Mutating a minibinder against ZapA

The target is cell division protein ZapA from Euryarchaeota, or possibly one domain of it.

Target sequence: MILTEFEKMVYDGLMKCENLEDCKTIVKESINMLNEFKDDENSKPYYLMTLSNLSTMLQMMSHSLSVEQFKEELNKVVEF

Starting minibinder: MKKSAAEIRREMVERLEANIRAHKEMGSPSLEPHIARLEEALRLAREWNDEEILKAGRFHEALDELAERLGARRRGQ

Here is the predicted structure of the unmutated complex.
């Protein structure tokens, strides 16, 4: 996954988390911020891409047994 | 000095194609809705006219500014 600057800031926050609940909170808060643009026709391709990447992060958390496993799996797929 | 619509479109398409490949390589059926969303974004990036692409490029910059504000708030906690 190639990250935008917004997603890189989310990623940095995730790397500081000590548990999966904090990770979920960060990503859900970020999606809420992004929702301010859901009806903005000009932003649609970036909105859709960012929403997909953040949603994928939530899916990876749901399949992880620990925050350490989640971070390890995320680092296998992100590109900067 | 400013990126052309053609340059912005090329960067959008390359990024979207790379993200679609990355999601598909993960191999999880649960990612299919996210892949579909990326594919819709790719279709828009290819079909939009130059004016629409230029406007989309400005949103990417605005989103970067939002990211900086988010980082500052977290540092203030």
């Amino acid at each position: 996954m190639i990250l935008t600057e917004f997603e890189k800031m989310v990623y940095d926050g995730l790397m500081k988390c000590e548990n999966l609940e904090d990770c979920k909170t960060i990503v859900k808060e970020s999606i809420n911020m992004l929702n301010e643009f859901k009806d903005d026709e000009n932003s649609k391709p970036y909105y859709l891409m960012t929403l997909s990447n953040l949603s994928t992060m939530l899916q990876m958390m749901s399949h992880s047994l620990s925050v350490e496993q989640f971070k390890e799996e995320l680092n296998k797929v992100v590109e900067f | 000095m400013k990126k052309s619509a053609a340059e912005i479109r090329r960067e959008m398409v390359e990024r979207l194609e790379a993200n679609i490949r990355a999601h598909k390589e993960m191999g999880s059926p649960s990612l299919e809705p996210h892949i579909a969303r990326l594919e819709e974004a790719l279709r828009l990036a290819r079909e939009w006219n130059d004016e629409e692409i230029l406007k989309a490029g400005r949103f990417h910059e605005a989103l970067d500014e939002l990211a900086e504000r988010l980082g500052a708030r977290r540092r203030g906690q």

All structures and binding effects described here come from computation, and none has been measured.

The first mutant changes histidine 34 to tyrosine in the binder's second helix and arginine 74 to serine in its third. Predicted binding is essentially unchanged. Tyr34 keeps the histidine's contacts with target Ser52, Ser55 and Thr56 but loses Gln59, which binder Ser30 picks up. Ser74 gives up the arginine's contact with target Ile26. The starting sequence remains the working design.

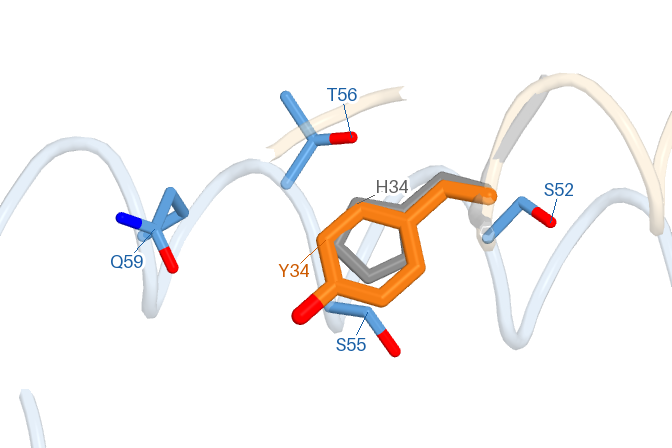
Histidine 34 to tyrosine, with the old side chain gray, the new one orange, and target Ser52, Ser55, Thr56 and Gln59 blue. Here and below, any dashes link polar atoms that lie close in one sampled model; the description keeps to bonds found in a majority of the models.

Changing histidine 34 to lysine and arginine 37 to phenylalanine, both in helix 2, weakens predicted binding. Lys34 loses target Gln59. Phe37 still lies against target Leu48 and Leu51, but its ring cannot supply the arginine's hydrogen bond to Ser52, which may be part of the cost. Neither mutation is kept.

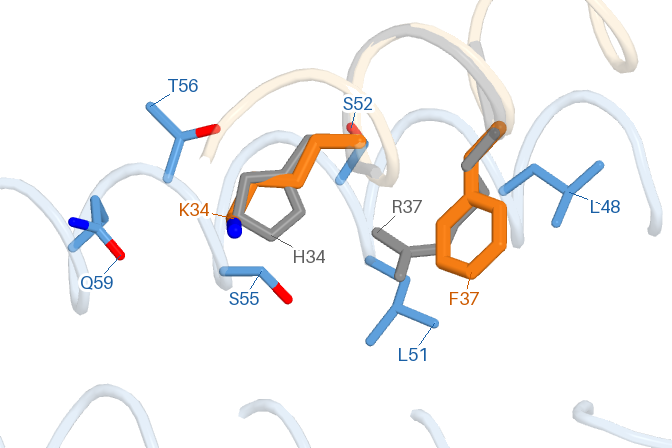
Histidine 34 to lysine and arginine 37 to phenylalanine, with target Leu48, Leu51, Ser52 and Gln59.

With methionine 12 to valine in helix 1 and leucine 70 to isoleucine in helix 3, predicted affinity decreases sharply. Met12 spans target Pro45 and Tyr46, whereas the shorter valine reaches only Tyr46. Ile70 retains target Phe6 and Met33. Both new side chains branch close to the backbone, a shape that helices tend to disfavor, and this could add to the penalty.

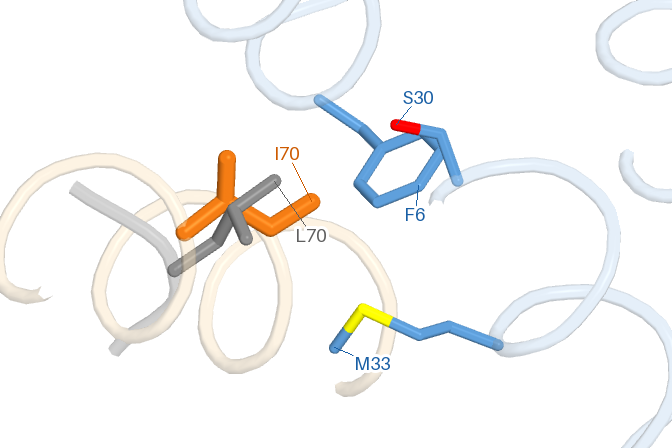
Leucine 70 to isoleucine, beside target Phe6, Ser30 and Met33.

Leucine 63 to phenylalanine and aspartate 64 to glutamate, neighbors in helix 3, leave predicted affinity about level. Leu63 only grazes the target, while the larger ring meets its Leu34, Phe37, Tyr46 and Thr50. Glu64 loses the aspartate's faint touch on target Glu5. The added packing brings no net gain, so the working design stays as it is.

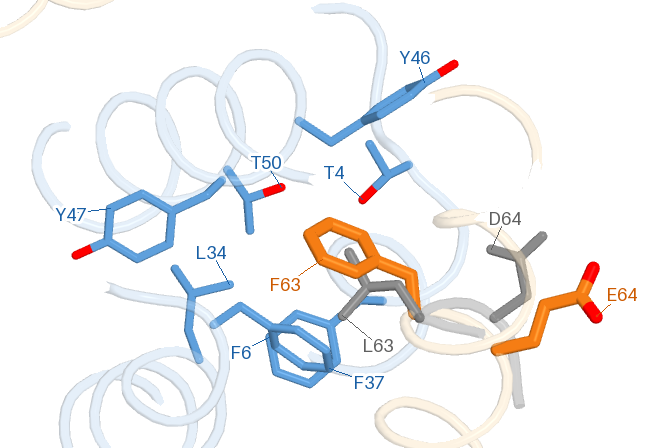
Leucine 63 to phenylalanine and aspartate 64 to glutamate, with target Phe6, Leu34, Phe37, Tyr46 and Thr50.

When histidine 34 to asparagine accompanies leucine 63 to phenylalanine, predicted affinity increases. Asn34 keeps the backbone hydrogen bond to target Ser52 and trades some of the histidine's packing for a hydrogen bond to Thr56. Phe63 settles against target Phe6, Leu34, Tyr46 and Thr50. A small amide plausibly suits the hydroxyl-rich patch around position 34, though neither mutation is tested alone. Both enter the working design.

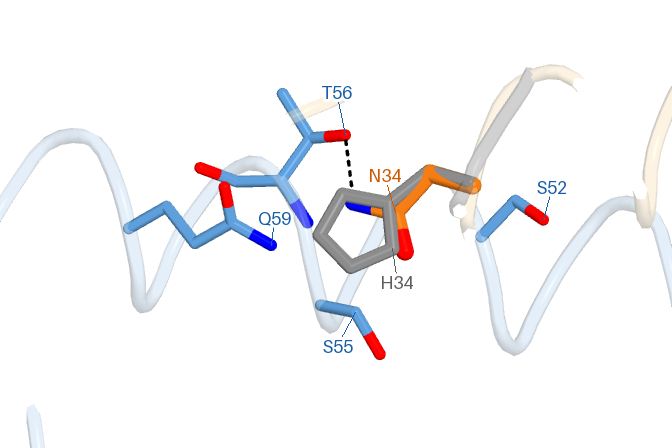
Histidine 34 to asparagine, facing target Ser52, Ser55, Thr56 and Gln59.

In helix 1, asparagine 19 to tryptophan and histidine 23 to leucine make predicted binding much weaker. Trp19 finds new partners, including a hydrogen bond to target Asn53, but abandons the bond to the backbone of Ile2. Leu23 cannot replace the histidine's bond to target Thr56, and binder Arg15 loses its bond to the backbone of target Leu3. Extra bulk seems a poor substitute for this polar network.

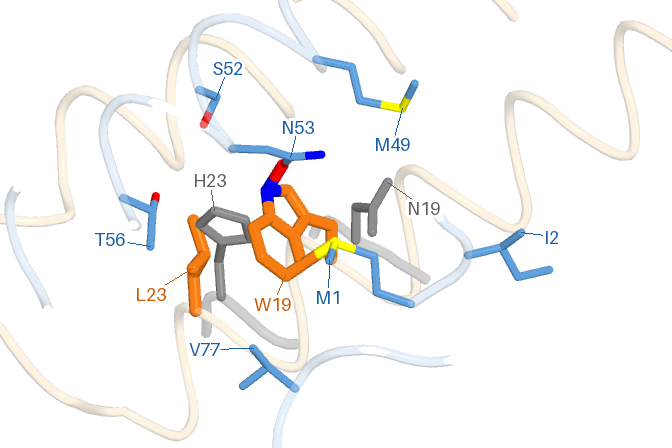
Asparagine 19 to tryptophan and histidine 23 to leucine, with target Met1, Ile2, Asn53 and Thr56.

Histidine 60 to tyrosine and alanine 67 to valine, both in helix 3, make little difference to predicted binding. Tyr60 rests on target Tyr46 as the histidine does, and Val67 extends from target Phe6 to Glu5 and Met9. The ring swap and the larger side chain appear tolerated, but they are not carried forward.

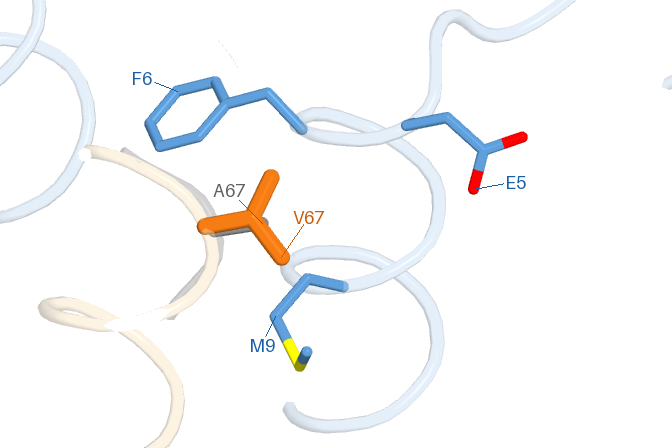
Alanine 67 to valine, near target Glu5, Phe6 and Met9.

The next mutant combines tryptophan 48 to phenylalanine, in the loop after helix 2, with alanine 72 to leucine in helix 3. By the score it roughly ties the working design. The smaller ring holds target Asn42 and Pro45 but loses Lys44. Leu72 reaches target Met9 just as binder Leu70 lets go of it, so gains and losses may cancel. The pair is set aside.

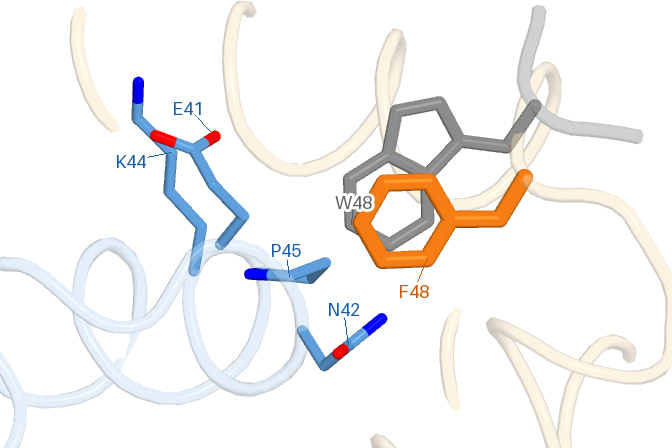
Tryptophan 48 to phenylalanine, with target Glu41, Asn42, Lys44 and Pro45.

Asparagine 34 to threonine and leucine 44 to phenylalanine, both in helix 2, greatly reduce predicted binding. Thr34 still touches target Ser52, but the hydrogen bonds to Ser52 and Thr56 are gone, suggesting that a polar group here also needs the proper reach. Phe44 keeps only Lys44 of the leucine's target partners, losing Pro45.

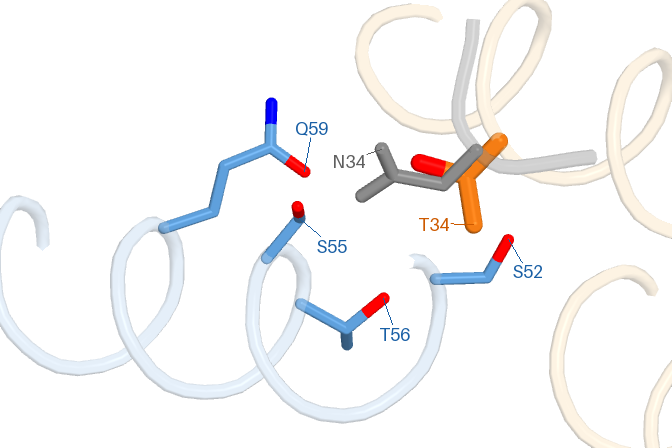
Asparagine 34 to threonine, beside target Ser52, Ser55, Thr56 and Gln59.

After arginine 15 to serine in helix 1 and arginine 73 to leucine in helix 3, predicted affinity is about the same. Ser15 retains target Met49 but loses Ile2 and the hydrogen bond to the Leu3 backbone. Leu73 forfeits a salt bridge to target Glu29 and contact with Met33. The contacts do not explain why this costs so little. Both arginines stay.

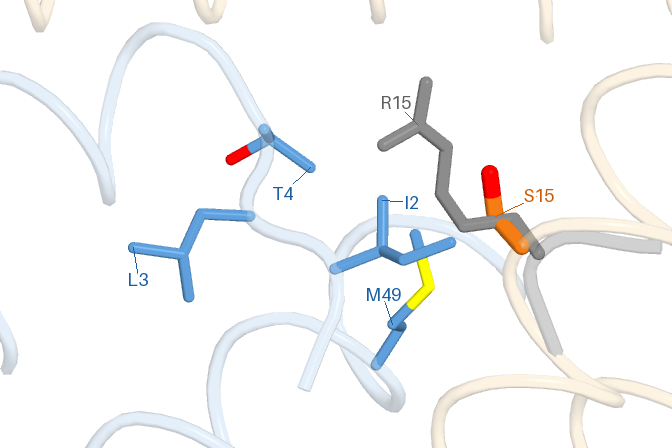
Arginine 15 to serine, with target Ile2, Leu3, Thr4 and Met49.

A mutant carrying methionine 12 to glutamine and asparagine 34 to aspartate is far inferior by the score. Gln12 gains a hydrogen bond to target Tyr46 but leaves Pro45, while Asp34 adds bonds to target Ser55 and the Thr56 backbone. Polar and especially charged groups must shed water to enter an interface, and the new bonds may not repay that cost.

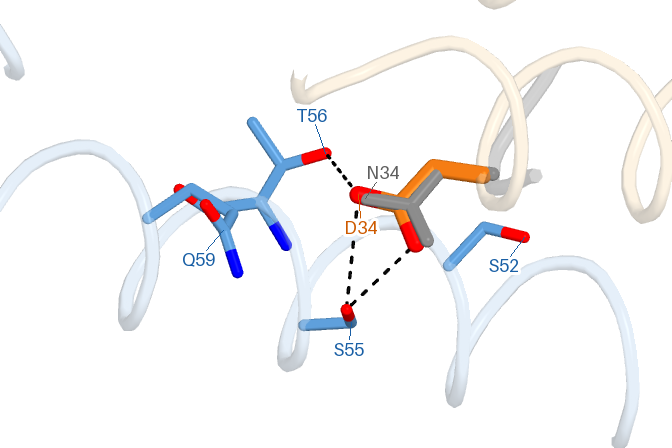
Asparagine 34 to aspartate, facing target Ser52, Ser55, Thr56 and Gln59.

Pairing methionine 12 to leucine in helix 1 with leucine 66 to alanine in helix 3 makes predicted binding stronger. Leu12 preserves the nonpolar contact with target Pro45 and Tyr46, while Ala66 withdraws from target Phe6, Met33 and Phe37. Elsewhere, binder Ala56 meets target Tyr46, binder Ala67 meets target Glu5, and binder Arg75 forms a salt bridge with target Asp12, although the bridge from binder Arg69 to target Glu36 disappears. Helix 3 may be seating itself more favorably, but the credit cannot be divided. This mutant becomes the working design.

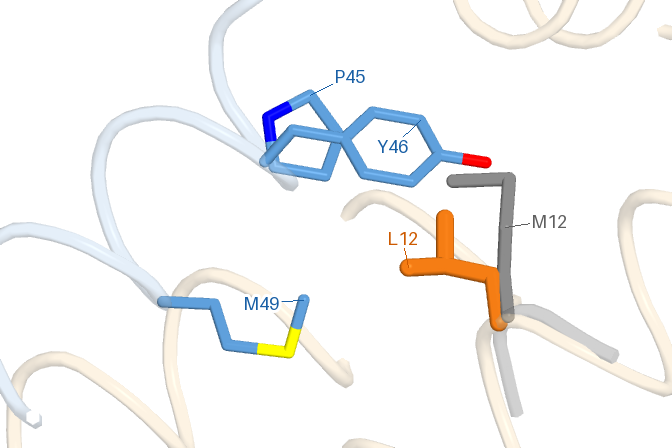
Methionine 12 to leucine, with target Pro45, Tyr46 and Met49.

Leucine 12 to phenylalanine, together with arginine 37 to glutamine, brings a large decrease in predicted affinity. Phe12 loses target Pro45 and only brushes Tyr46, as though the rigid ring cannot fit where leucine does. Gln37 maintains the hydrogen bond to target Ser52 and the contact with Leu48, but no longer reaches Leu51.

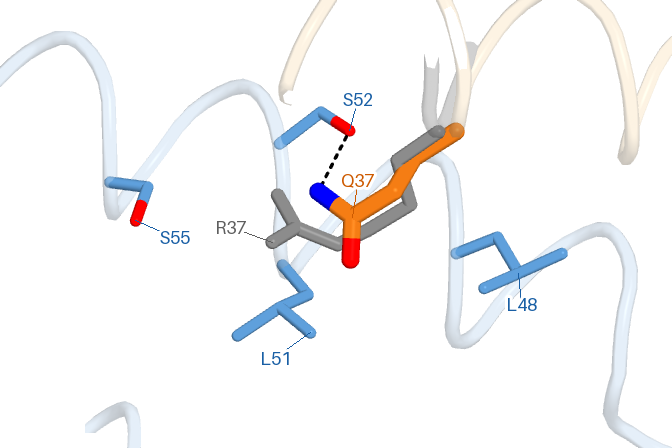
Arginine 37 to glutamine, near target Leu48, Leu51, Ser52 and Ser55.

The same arginine 37 to glutamine mutation, now with tryptophan 48 to methionine in the loop, reduces predicted binding. Gln37 again bonds to target Ser52, this time touching Leu51 and missing Leu48. Arginine's length may be what lets it cover both leucines while making the bond. Met48 keeps target Asn42 and Pro45 but loses Lys44.

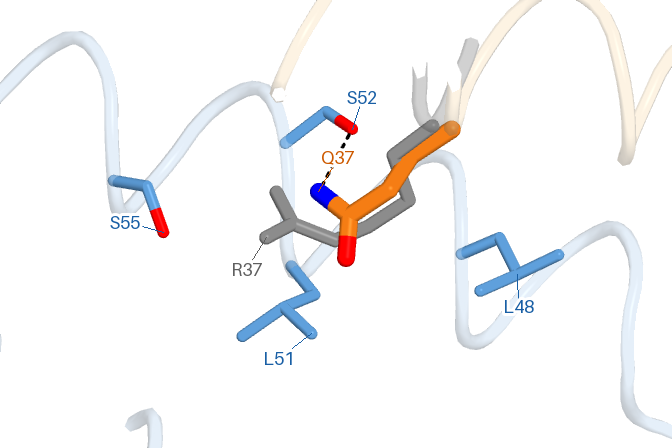
Arginine 37 to glutamine, shown with target Leu48, Leu51, Ser52 and Ser55.

With leucine 38 to phenylalanine in helix 2 and tryptophan 48 to phenylalanine, predicted binding holds roughly steady. Phe38 takes over the leucine's contacts with target Met49 and Ser52, and Phe48 again lacks target Lys44. Binder Leu12 shifts from target Pro45 to Met49, exchanging one nonpolar partner for another. Neither mutation is adopted.

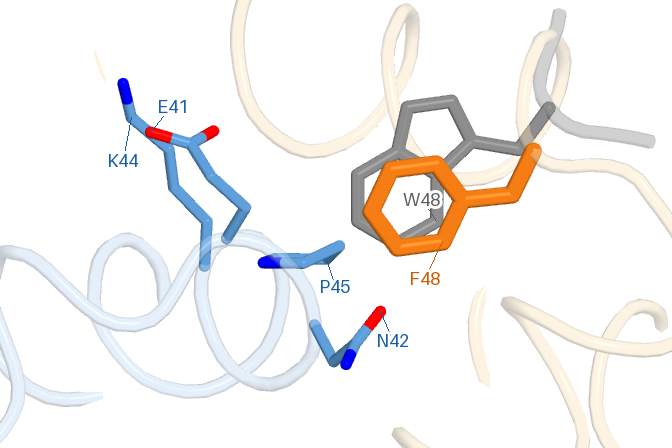
Tryptophan 48 to phenylalanine, beside target Glu41, Asn42, Lys44 and Pro45.

Combining asparagine 34 to aspartate in helix 2 with glycine 71 to lysine in helix 3 leaves predicted binding far weaker. Asp34 again makes extra hydrogen bonds to target Ser55 and Thr56. Lys71 leans on target Met9, which the glycine hardly reaches, and binder Arg75 loses its salt bridge to target Asp12. Both mutants containing Asp34 fare badly, which casts suspicion on its charge, though each has a second mutation.

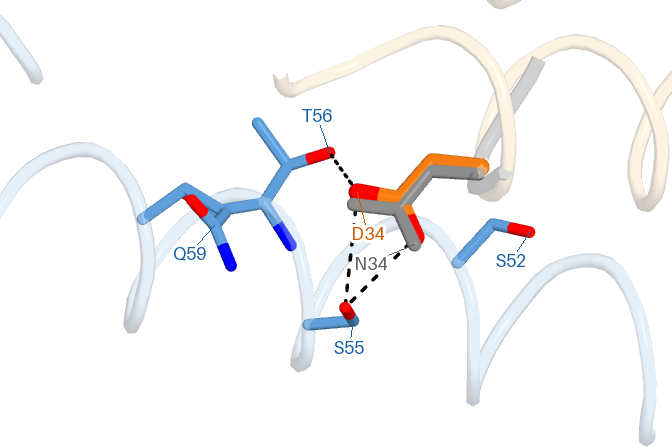
Asparagine 34 to aspartate, among target Ser52, Ser55, Thr56 and Gln59.

Histidine 60 to glutamate and glutamate 68 to arginine, both in helix 3, decrease predicted affinity steeply. Glu60 loses the histidine's contacts with target Thr4 and Tyr46 and merely skims Ile2. Arg68 finds no stable partner, where the glutamate lightly touches target Glu5. The whole binder docks differently, so these local changes may be either causes or consequences of the move.

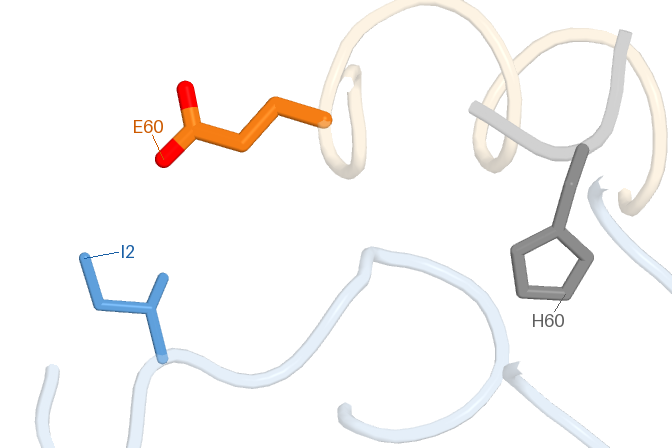
Histidine 60 to glutamate near target Ile2, with the old binder overlaid on the new pose.

Also in helix 3, lysine 55 to leucine and aspartate 64 to lysine give a mutant that is markedly inferior by the score. Position 55 switches from target Asn42 to Pro45. Asp64 hydrogen bonds to the backbone of target Glu5, whereas Lys64 scarcely contacts that residue despite its opposite charge. The backbone bond may matter more than charge pairing, but the binder again sits differently, which clouds the interpretation.

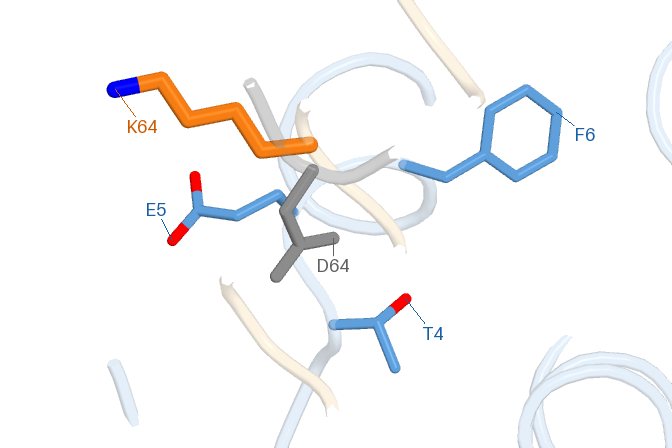
Aspartate 64 to lysine, with target Thr4, Glu5 and Phe6.

With alanine 41 to tyrosine in helix 2 and histidine 60 to lysine in helix 3, predicted binding is heavily reduced. Ala41 nestles against target Pro45 and Leu48, while Tyr41 keeps only Leu48. Binder Asn34 also loses its backbone bond to target Ser52, hinting that the large ring displaces helix 2. Lys60 retains target Tyr46 but not Thr4.

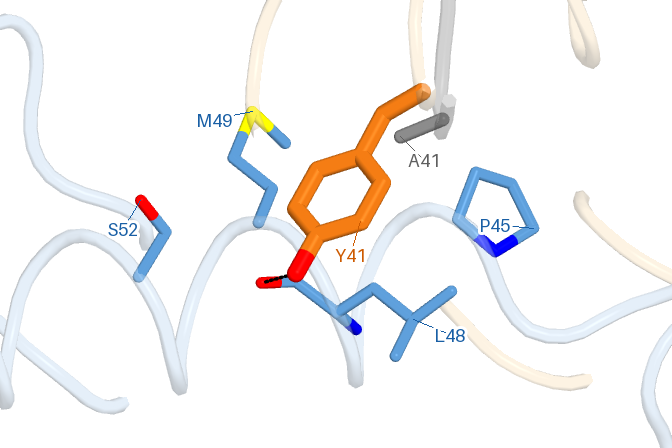
Alanine 41 to tyrosine, near target Pro45, Leu48, Met49 and Ser52.

The best design overall carries methionine 12 to leucine, histidine 34 to asparagine, leucine 63 to phenylalanine and leucine 66 to alanine. Its predicted binding is stronger than that of the starting design, and its interface is modelled with confidence.

Final sequence: MKKSAAEIRRELVERLEANIRAHKEMGSPSLEPNIARLEEALRLAREWNDEEILKAGRFHEAFDEAAERLGARRRGQ

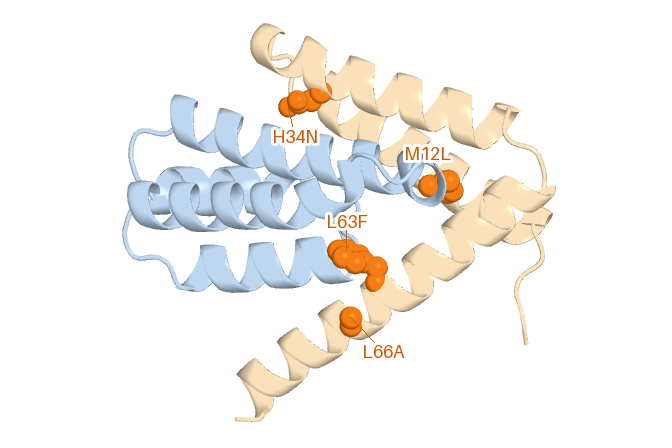
The final complex, with the target pale blue, the binder pale orange, and side chains that differ from the start as orange spheres.

Because the mutations come in pairs, what ZapA wants at any one position is an inference. In helix 1, the predictions favor a medium-sized nonpolar side chain such as leucine at position 12, against target Pro45 and Tyr46. They also favor keeping binder Asn19 and His23, which hydrogen bond to target Ile2 and Thr56. In helix 2 they favor a neutral amide at 34 for target Ser52 and Thr56, a long arginine at 37 across target Leu48, Leu51 and Ser52, and a small residue at 41. Loop position 48 accepts either tryptophan or phenylalanine.

In helix 3, the favored combination is a ring at 60 against target Tyr46, phenylalanine at 63 against target Phe6 and Phe37, an acidic residue at 64 near the backbone of target Glu5, and alanine at 66. The predictions argue against valine, glutamine or phenylalanine at 12, threonine or a charge at 34, nonpolar replacements at 19 and 23, bulk at 41, glutamate or lysine at 60, and lysine at 64. Across this surface they favor side chains of fitting size and polarity over those that simply add contacts.